# Designing a nanobody against a bacterial calcium-binding protein

The target, a bacterial calcium-binding protein (possibly one domain of it): MGNDGFRLFGSDIASTRTITDFSVADDRIDLARGIFSALPAIGALNAANFIIGTAAQDADDYLVYNSGGGELYYDADGNGAAAAVKVALLSAGLAMTSADFMVY

The starting nanobody, numbered sequentially along its chain: QVQLVESGGGSVQAGGSLRLSCAASGYTSSIFAYGWFRQAPGKEREGVAALFPALKGTYYADSVKGRFTVSLDNAKNTVYLQMNSLKPEDTALYYCAATRSTSVLFNKTDDFDYWGQGTQVTVSA

A model of the two together, with the target as the first chain:
């Protein structure tokens, strides 16, 4: 466990899903693969599984960051019929990339 | 609201298996998380496993990873805890819990709104 990330829903030192001071340079969101089971691999989040937008565009867009409001969504079937679930609220306008996520 | 009823507890020798059931009734469609907790004599209640239906995901305490499996049968509204390779330290009263809140951690009892009465698991050496 080097630097601690923000672990969603697991046993975390920060329990909220509102992260008002998230820094793309310094911080990380940690995703337990068991909870986020659509994610295919442990390690850095695959760039193909992350988009910035209002909704998933492809079947493998599992993480969606809405830069307008700062919402982070998880969509287990990508652009399929199942509704995305808001799993965190960050600041708007962050330059988020897949590199800000770690699957463990 | 939501009622939770556990069953399946009992006594077993170390290395054995048990399967706990938690029958959920009432308005269950909006439950965000189901949890299994346990409390051994003289200890605080601790999180064991959680299941997140909308996320299709699960989470486990390190002490039970690889030995316990949580699952949900949506048709029966029943959550299961399959417990394999049981050890004497797994002896505890096991509780099923649930919440509609997305502000939940698997091991925080205060984050869960609905609780069963518990079922005893005893593992002898």
């Amino acid at each position: 466990m080097g630097n601690d990330g923000f672990r969603l829903f697991g046993s975390d030192i920060a329990s909220t899903r509102t992260i008002t001071d998230f820094s793309v340079a310094d911080d990380r969101i940690d995703l337990a693969r068991g909870i986020f089971s659509a994610l295919p691999a442990i390690g850095a989040l695959n760039a193909a599984n992350f988009i910035i937008g209002t909704a998933a565009q492809d079947a493998d867009d599992y993480l969606v960051y809405n830069s307008g409001g700062g919402e982070l969504y998880y969509d287990a079937d990508g652009n399929g019929a199942a509704a995305a679930v808001k799993v965190a609220l960050l600041s708007a306008g962050l330059a988020m990339t897949s590199a800000d996520f770690m699957v463990y | 609201q939501v009622q939770l009823v556990e069953s399946g507890g009992g006594s077993v020798q170390a290395g054995g298996s048990l399967r706990l059931s938690c029958a959920a009734s009432g308005y269950t469609s909006s439950i965000f998380a189901y949890g299994w907790f346990r409390q051994a004599p003289g200890k605080e209640r601790e999180g064991v496993a959680a299941l997140f239906p909308a996320l299709k995901g699960t989470y486990y305490a390190d002490s039970v990873k690889g030995r316990f499996t949580v699952s949900l049968d949506n048709a029966k509204n029943t959550v299961y805890l399959q417990m394999n390779s049981l050890k004497p330290e797994d002896t505890a009263l096991y509780y099923c819990a649930a919440t509609r809140s997305t502000s939940v951690l698997f091991n925080k009892t205060d984050d869960f709104d609905y609780w069963g009465q518990g079922t005893q698991v005893t593992v002898s050496a």

Every structure and binding effect described here is a computational prediction, not a measurement.

## 1. T102→F/N107→D

Q: After T102→F/N107→D, does binding go down?

A: No, predicted binding goes up, and this variant becomes the incumbent. In the binder's CDR3 loop, T102 only grazes target F9 and R17, whereas phenylalanine lies against target strand residues K86, V87 and A88. D107 adds a hydrogen bond to target S11. Elsewhere, binder L55 reaches target V87, while binder K56 loses its backbone hydrogen bond to target S37. Either substitution could explain the gain.

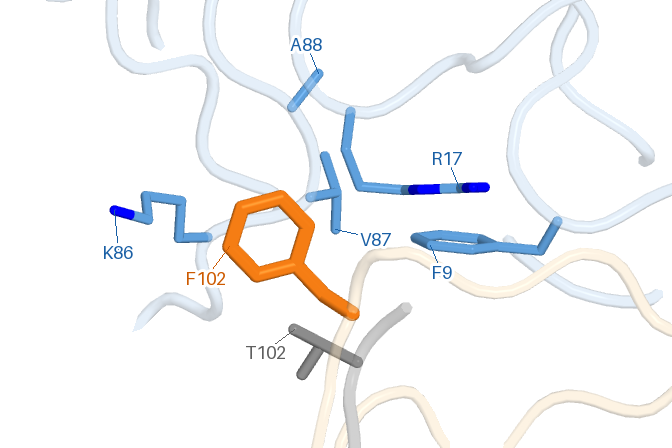
T102→F (old side chain gray, new orange) beside target F9, R17, K86, V87 and A88 (blue). Only one of the repeated predictions is pictured each time, with dashes for its possible hydrogen bonds; the text counts only contacts that most of the models share.

## 2. F52→L

Q: Does F52→L make the nanobody a weaker binder?

A: Yes, it is predicted to be far weaker. F52, in CDR2, rests against target F9 and I35, and with leucine no reliable pose emerges. Both residues are hydrophobic, so the broad, flat ring probably matters.

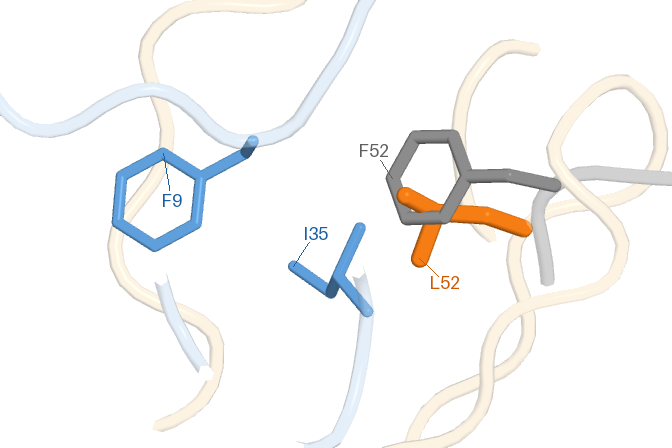
F52→L beside target F9 and I35.

## 3. F52→G/T58→V

Q: Does F52→G/T58→V retain less affinity than the incumbent?

A: Yes, far less in the prediction, with no convincing pose. Glycine removes the ring that meets target F9 and I35. Binder T58 bonds backbone to backbone with target G34 and I35, which valine could do in principle, so its share is unclear.

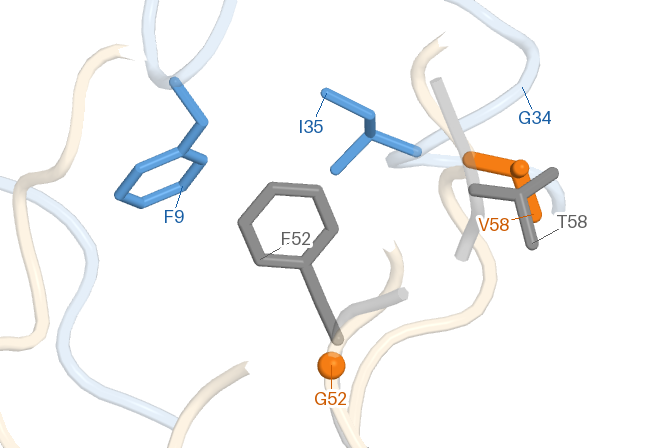
F52→G/T58→V laid onto the earlier pose, with target F9, G34 and I35.

## 4. L55→G

Q: How does L55→G look for binding?

A: Poor: modelled binding deteriorates sharply, and the pose becomes uncertain. Binder L55 nestles among target F9, Y74, V85 and V87. Glycine presumably leaves this hydrophobic patch uncovered and may loosen CDR2.

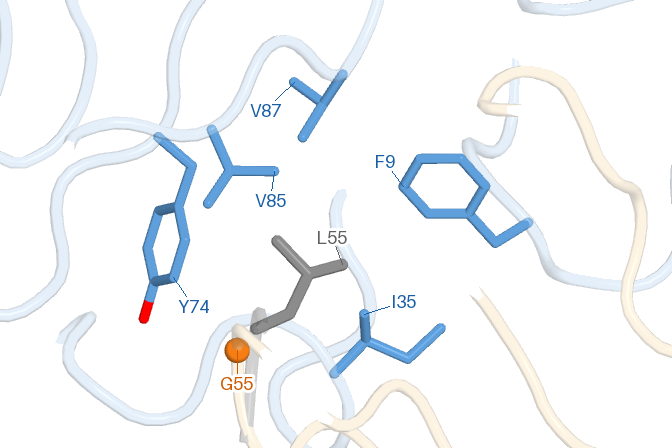
L55→G laid onto the earlier pose, with target F9, Y74, V85 and V87.

## 5. T58→V/F106→G

Q: Is T58→V/F106→G expected to improve, impair or maintain binding?

A: It is expected to impair binding severely, leaving no dependable pose. Both original residues make backbone hydrogen bonds, T58 with target G34 and I35, and F106 with target F9. Glycine also removes a CDR3 ring from target G10 and S11, but the two effects cannot be separated.

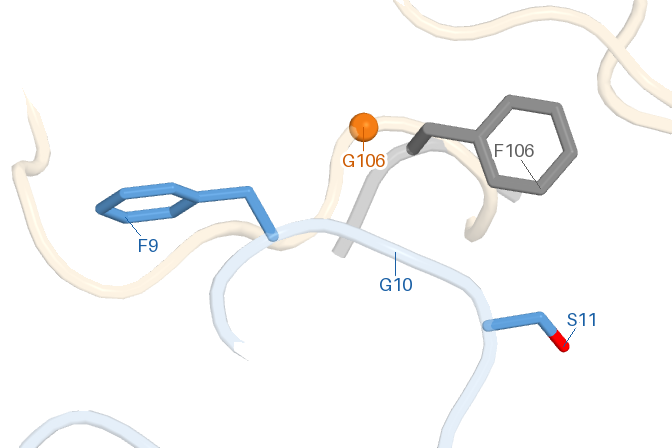
F106→G laid onto the earlier pose, with target F9, G10 and S11.

## 6. F102→P/D111→E

Q: Does binding drop after F102→P/D111→E?

A: Yes, predicted binding drops steeply, with no clear placement for the nanobody. Proline removes the aromatic ring from target K86, V87 and A88 and constrains the backbone. Binder D111 has no consistent target contact, making proline the likelier, though unproven, cause.

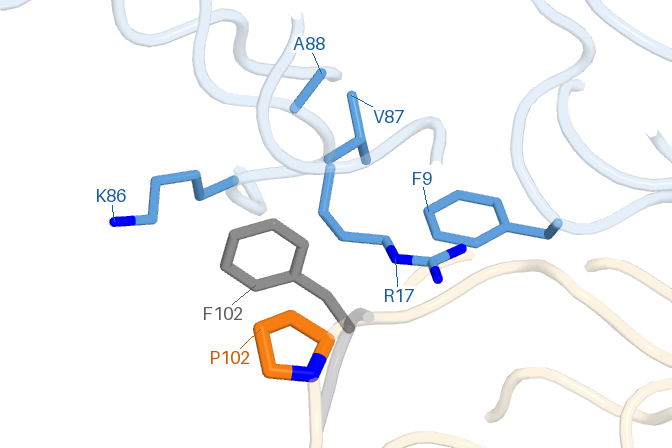
F102→P laid onto the earlier pose, with target K86, V87 and A88.

## 7. L55→W/F106→Q

Q: Does L55→W/F106→Q make a weaker binder?

A: Yes, a much weaker one by computation, without a trustworthy pose. Tryptophan may crowd leucine's place by target Y74, V85 and V87, while polar glutamine cannot offer a ring to target G10 and S11. Either could be responsible.

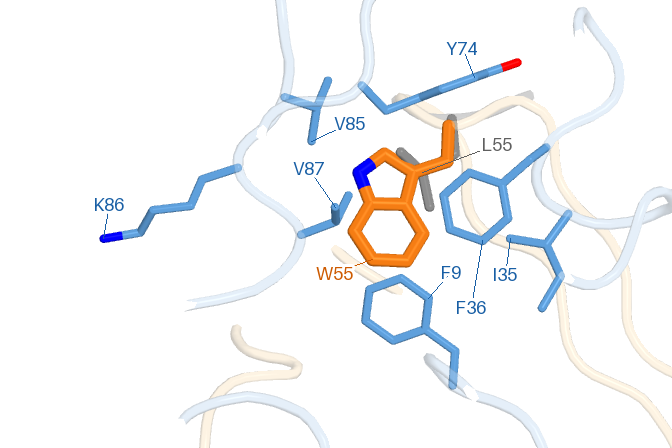
L55→W laid onto the earlier pose, with target F9, Y74, V85 and V87.

## 8. K108→H

Q: Does the K108→H variant hold less affinity than the incumbent?

A: No, it is predicted to hold more, and H108 is carried forward with F102 and D107. Neither lysine nor the shorter, mostly neutral histidine steadily touches the target from this CDR3 position, so the contacts do not explain the gain.

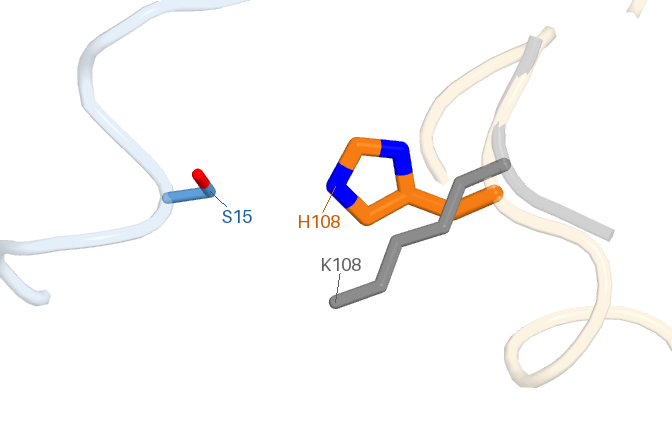
K108→H, shown with target S15.

## 9. G57→S/Y59→V

Q: What is the binding outlook for G57→S/Y59→V?

A: Poor: computed binding is far worse, and no firm pose remains. In CDR2, G57 just brushes target G34 and I35, while Y59 covers target G10, A32, I35 and Y104, hydrogen-bonding to the last. Valine lacks tyrosine's reach and hydroxyl, though serine may also disturb the loop.

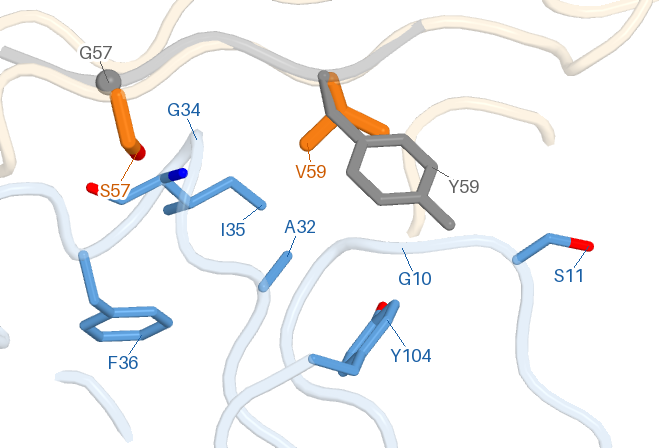
G57→S/Y59→V laid onto the earlier pose, with target G10, A32, G34, I35 and Y104.

## 10. D107→T

Q: Would D107→T improve, impair or maintain binding?

A: It is predicted to impair binding greatly. Threonine still hydrogen-bonds to target S11, at its backbone, and binder K56 regains its bond to target S37. However, binder F106 loses its backbone bond with target F9, and binder Y59 and L105 lose packing against target Y104 and D12, respectively. Aspartate may help keep the surrounding interface aligned.

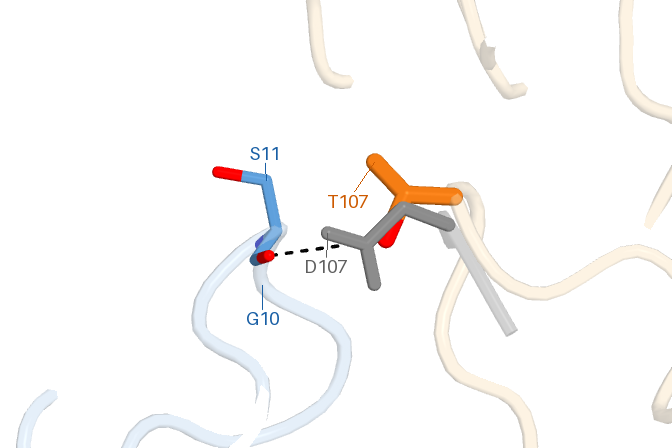
D107→T beside target G10 and S11.

## 11. Y59→V/F106→V

Q: After Y59→V/F106→V, does binding fall?

A: Yes, modelled binding falls a long way, and the pose is unresolved. The original rings both lean on the target loop around G10. Short, branched valines probably cannot cover the same surface, although neither is tested alone.

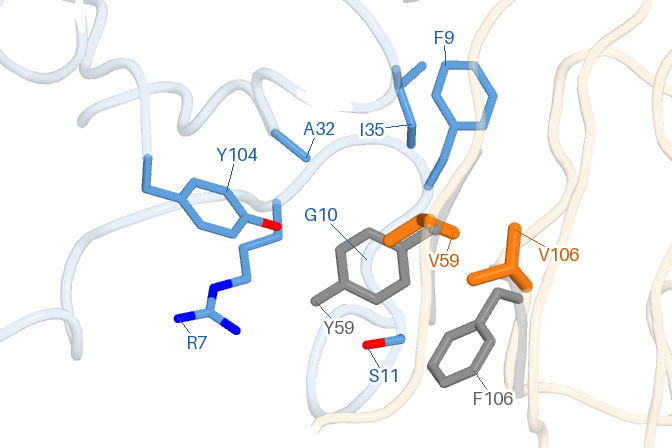
Y59→V/F106→V with target F9, G10, S11, A32, I35 and Y104.

## 12. Y59→D/F106→M

Q: Does Y59→D/F106→M weaken the binder?

A: Yes, predicted binding is far weaker, with no credible pose. Aspartate would bring a charge to where tyrosine meets the target's nonpolar A32 and I35. Flexible methionine may also be a poor replacement for the ring against target G10 and S11.

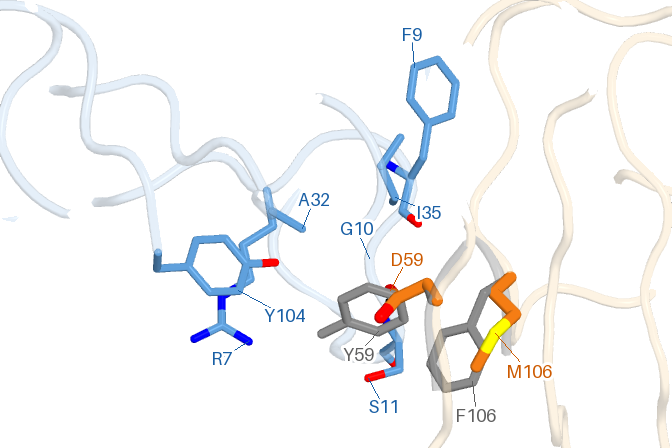
Y59→D/F106→M with target F9, G10, S11, A32, I35 and Y104.

## 13. F52→I

Q: Does F52→I keep less affinity than the incumbent?

A: Yes, computed affinity is far lower, and the nanobody cannot be placed reliably. Isoleucine fares like leucine, supporting the inference that target F9 and I35 favor an aromatic partner here.

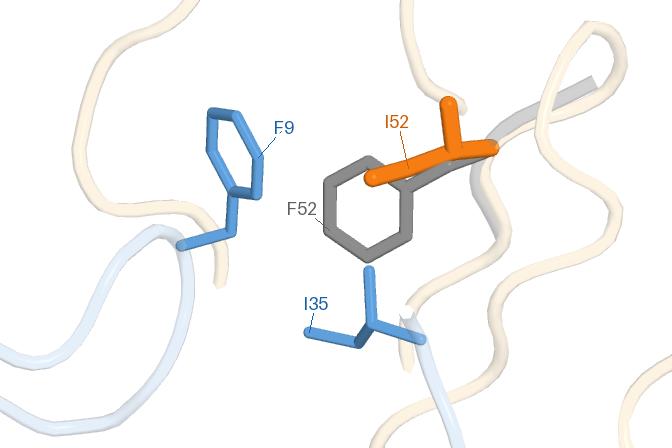
F52→I laid onto the earlier pose, with target F9 and I35.

## 14. F106→Y/H108→P

Q: How does binding look with F106→Y/H108→P?

A: Much worse in the prediction. The pose shifts, and Y106 keeps none of phenylalanine's steady contacts with target F9, G10 and S11. Binder A54 and L105 leave target V85 and D12, and binder D107 loses its hydrogen bond to target S11. Position 108 stays off the interface, but proline could reshape CDR3, or tyrosine's hydroxyl could fit badly.

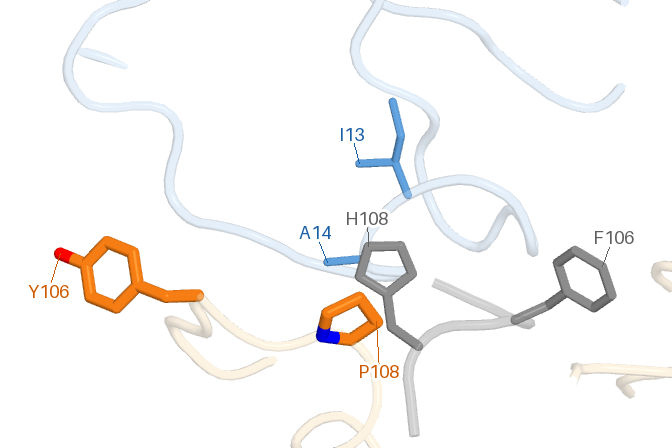
F106→Y/H108→P with target I13 and A14, the old binder laid onto the new pose.

## 15. S103→W/V104→M

Q: Is S103→W/V104→M likely to improve, impair or maintain binding?

A: It is predicted to improve binding, and both CDR3 substitutions join the incumbent. Where S103 has no lasting contact, tryptophan reaches target I19 and L89. M104 meets target F9, as valine does. Binder F102 now also meets F9, and binder Y59 hydrogen-bonds to the backbone of target S11. Extra hydrophobic burial plausibly helps, though the credit belongs to the pair.

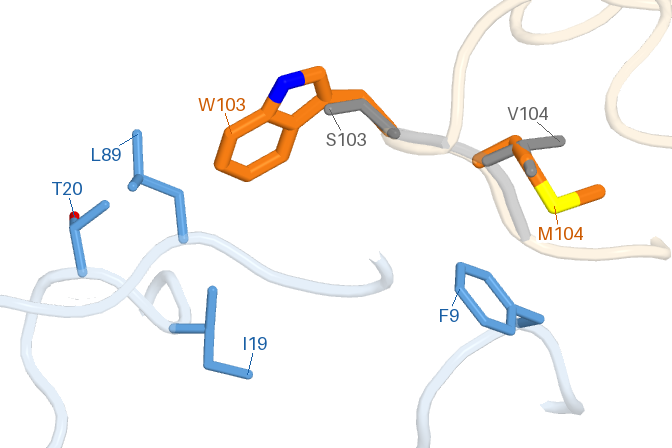
S103→W/V104→M beside target F9, I19, T20 and L89.

## 16. L105→F/F106→I

Q: Does binding decline after L105→F/F106→I?

A: Yes, predicted binding declines sharply. F105 keeps leucine's contacts with target F9 and D12. I106 keeps the backbone bond to target F9 but no longer covers G10 and S11, and binder A54 leaves target V85. That backbone bond alone appears insufficient.

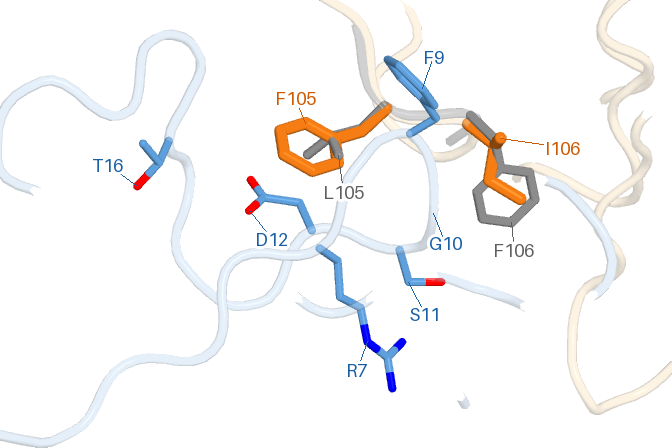
L105→F/F106→I beside target F9, G10, S11 and D12.

## 17. F52→W/F102→Y

Q: Is the nanobody a weaker binder with F52→W/F102→Y?

A: Yes, it is modelled as weaker, though not drastically. Both new rings keep the old contacts, Y102 adds a hydrogen bond to target K86, and binder W103 reaches target T18. Yet binder A54 and L55 lose target V85 and V87, respectively, and binder Y59 loses its bond to target S11. The added bulk may unsettle CDR2.

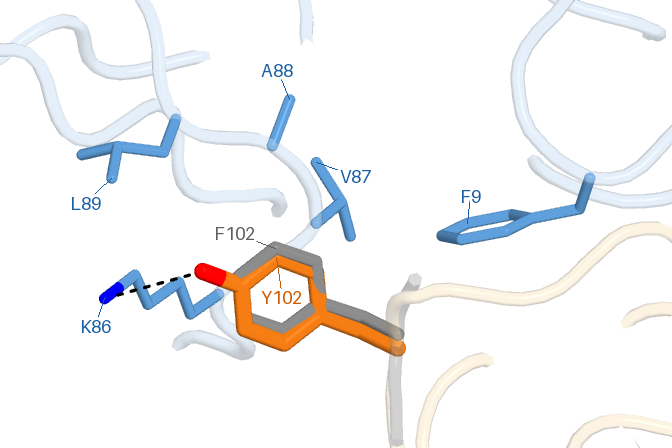
F102→Y beside target F9, K86, V87 and A88.

## 18. K56→A/Y59→A

Q: Does K56→A/Y59→A retain less affinity than the incumbent?

A: Yes, far less is predicted. The backbone bond from binder K56 to target S37, present again in the incumbent, survives with alanine. A59 touches only target I35, giving up G10, A32, Y104 and the bond to S11. That points to the missing tyrosine without isolating it.

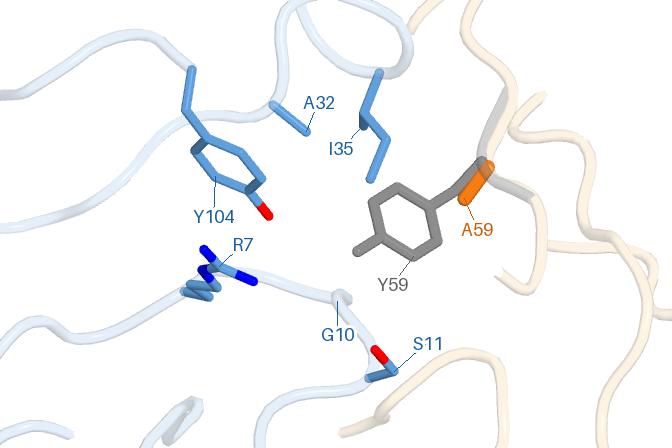
Y59→A beside target G10, S11, A32, I35 and Y104.

## What this target wants

The best design carries T102→F/S103→W/V104→M/N107→D/K108→H. It is predicted to bind far better than the start, with moderate confidence in its interface.

Its sequence: QVQLVESGGGSVQAGGSLRLSCAASGYTSSIFAYGWFRQAPGKEREGVAALFPALKGTYYADSVKGRFTVSLDNAKNTVYLQMNSLKPEDTALYYCAATRSFWMLFDHTDDFDYWGQGTQVTVSA

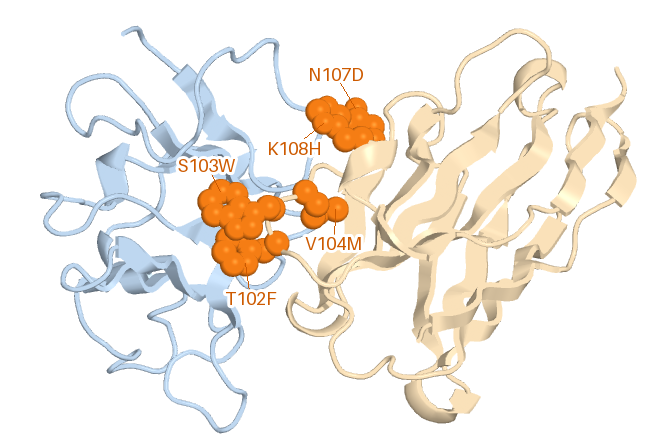
The final complex, with the target pale blue, the binder pale orange and side chains that differ from the start as orange spheres.

The predictions favor surrounding target F9 with hydrophobic side chains: binder F32, F52, L55, F102, M104 and L105. In CDR2, they prefer phenylalanine at 52, a mid-sized leucine at 55 and tyrosine at 59, which offers both packing and a hydrogen bond. Binder K56 and T58 contribute through their backbones.

In CDR3, they favor aromatic rings at 102 and 103 against the target's K86 to L89 strand, and phenylalanine at 106 along its F9 to S11 loop. As with Y59, this evidence comes only from paired substitutions. Aspartate beats threonine at 107 and histidine beats lysine at 108, although neither position is among the final model's steady contacts.

The predictions argue against aliphatic residues at 52, glycine at 55 and, less directly, shrinking Y59, replacing F106 or putting proline at 102 or 108. Extra bulk looks most promising where it reaches uncovered hydrophobic surface and leaves the existing contacts in place.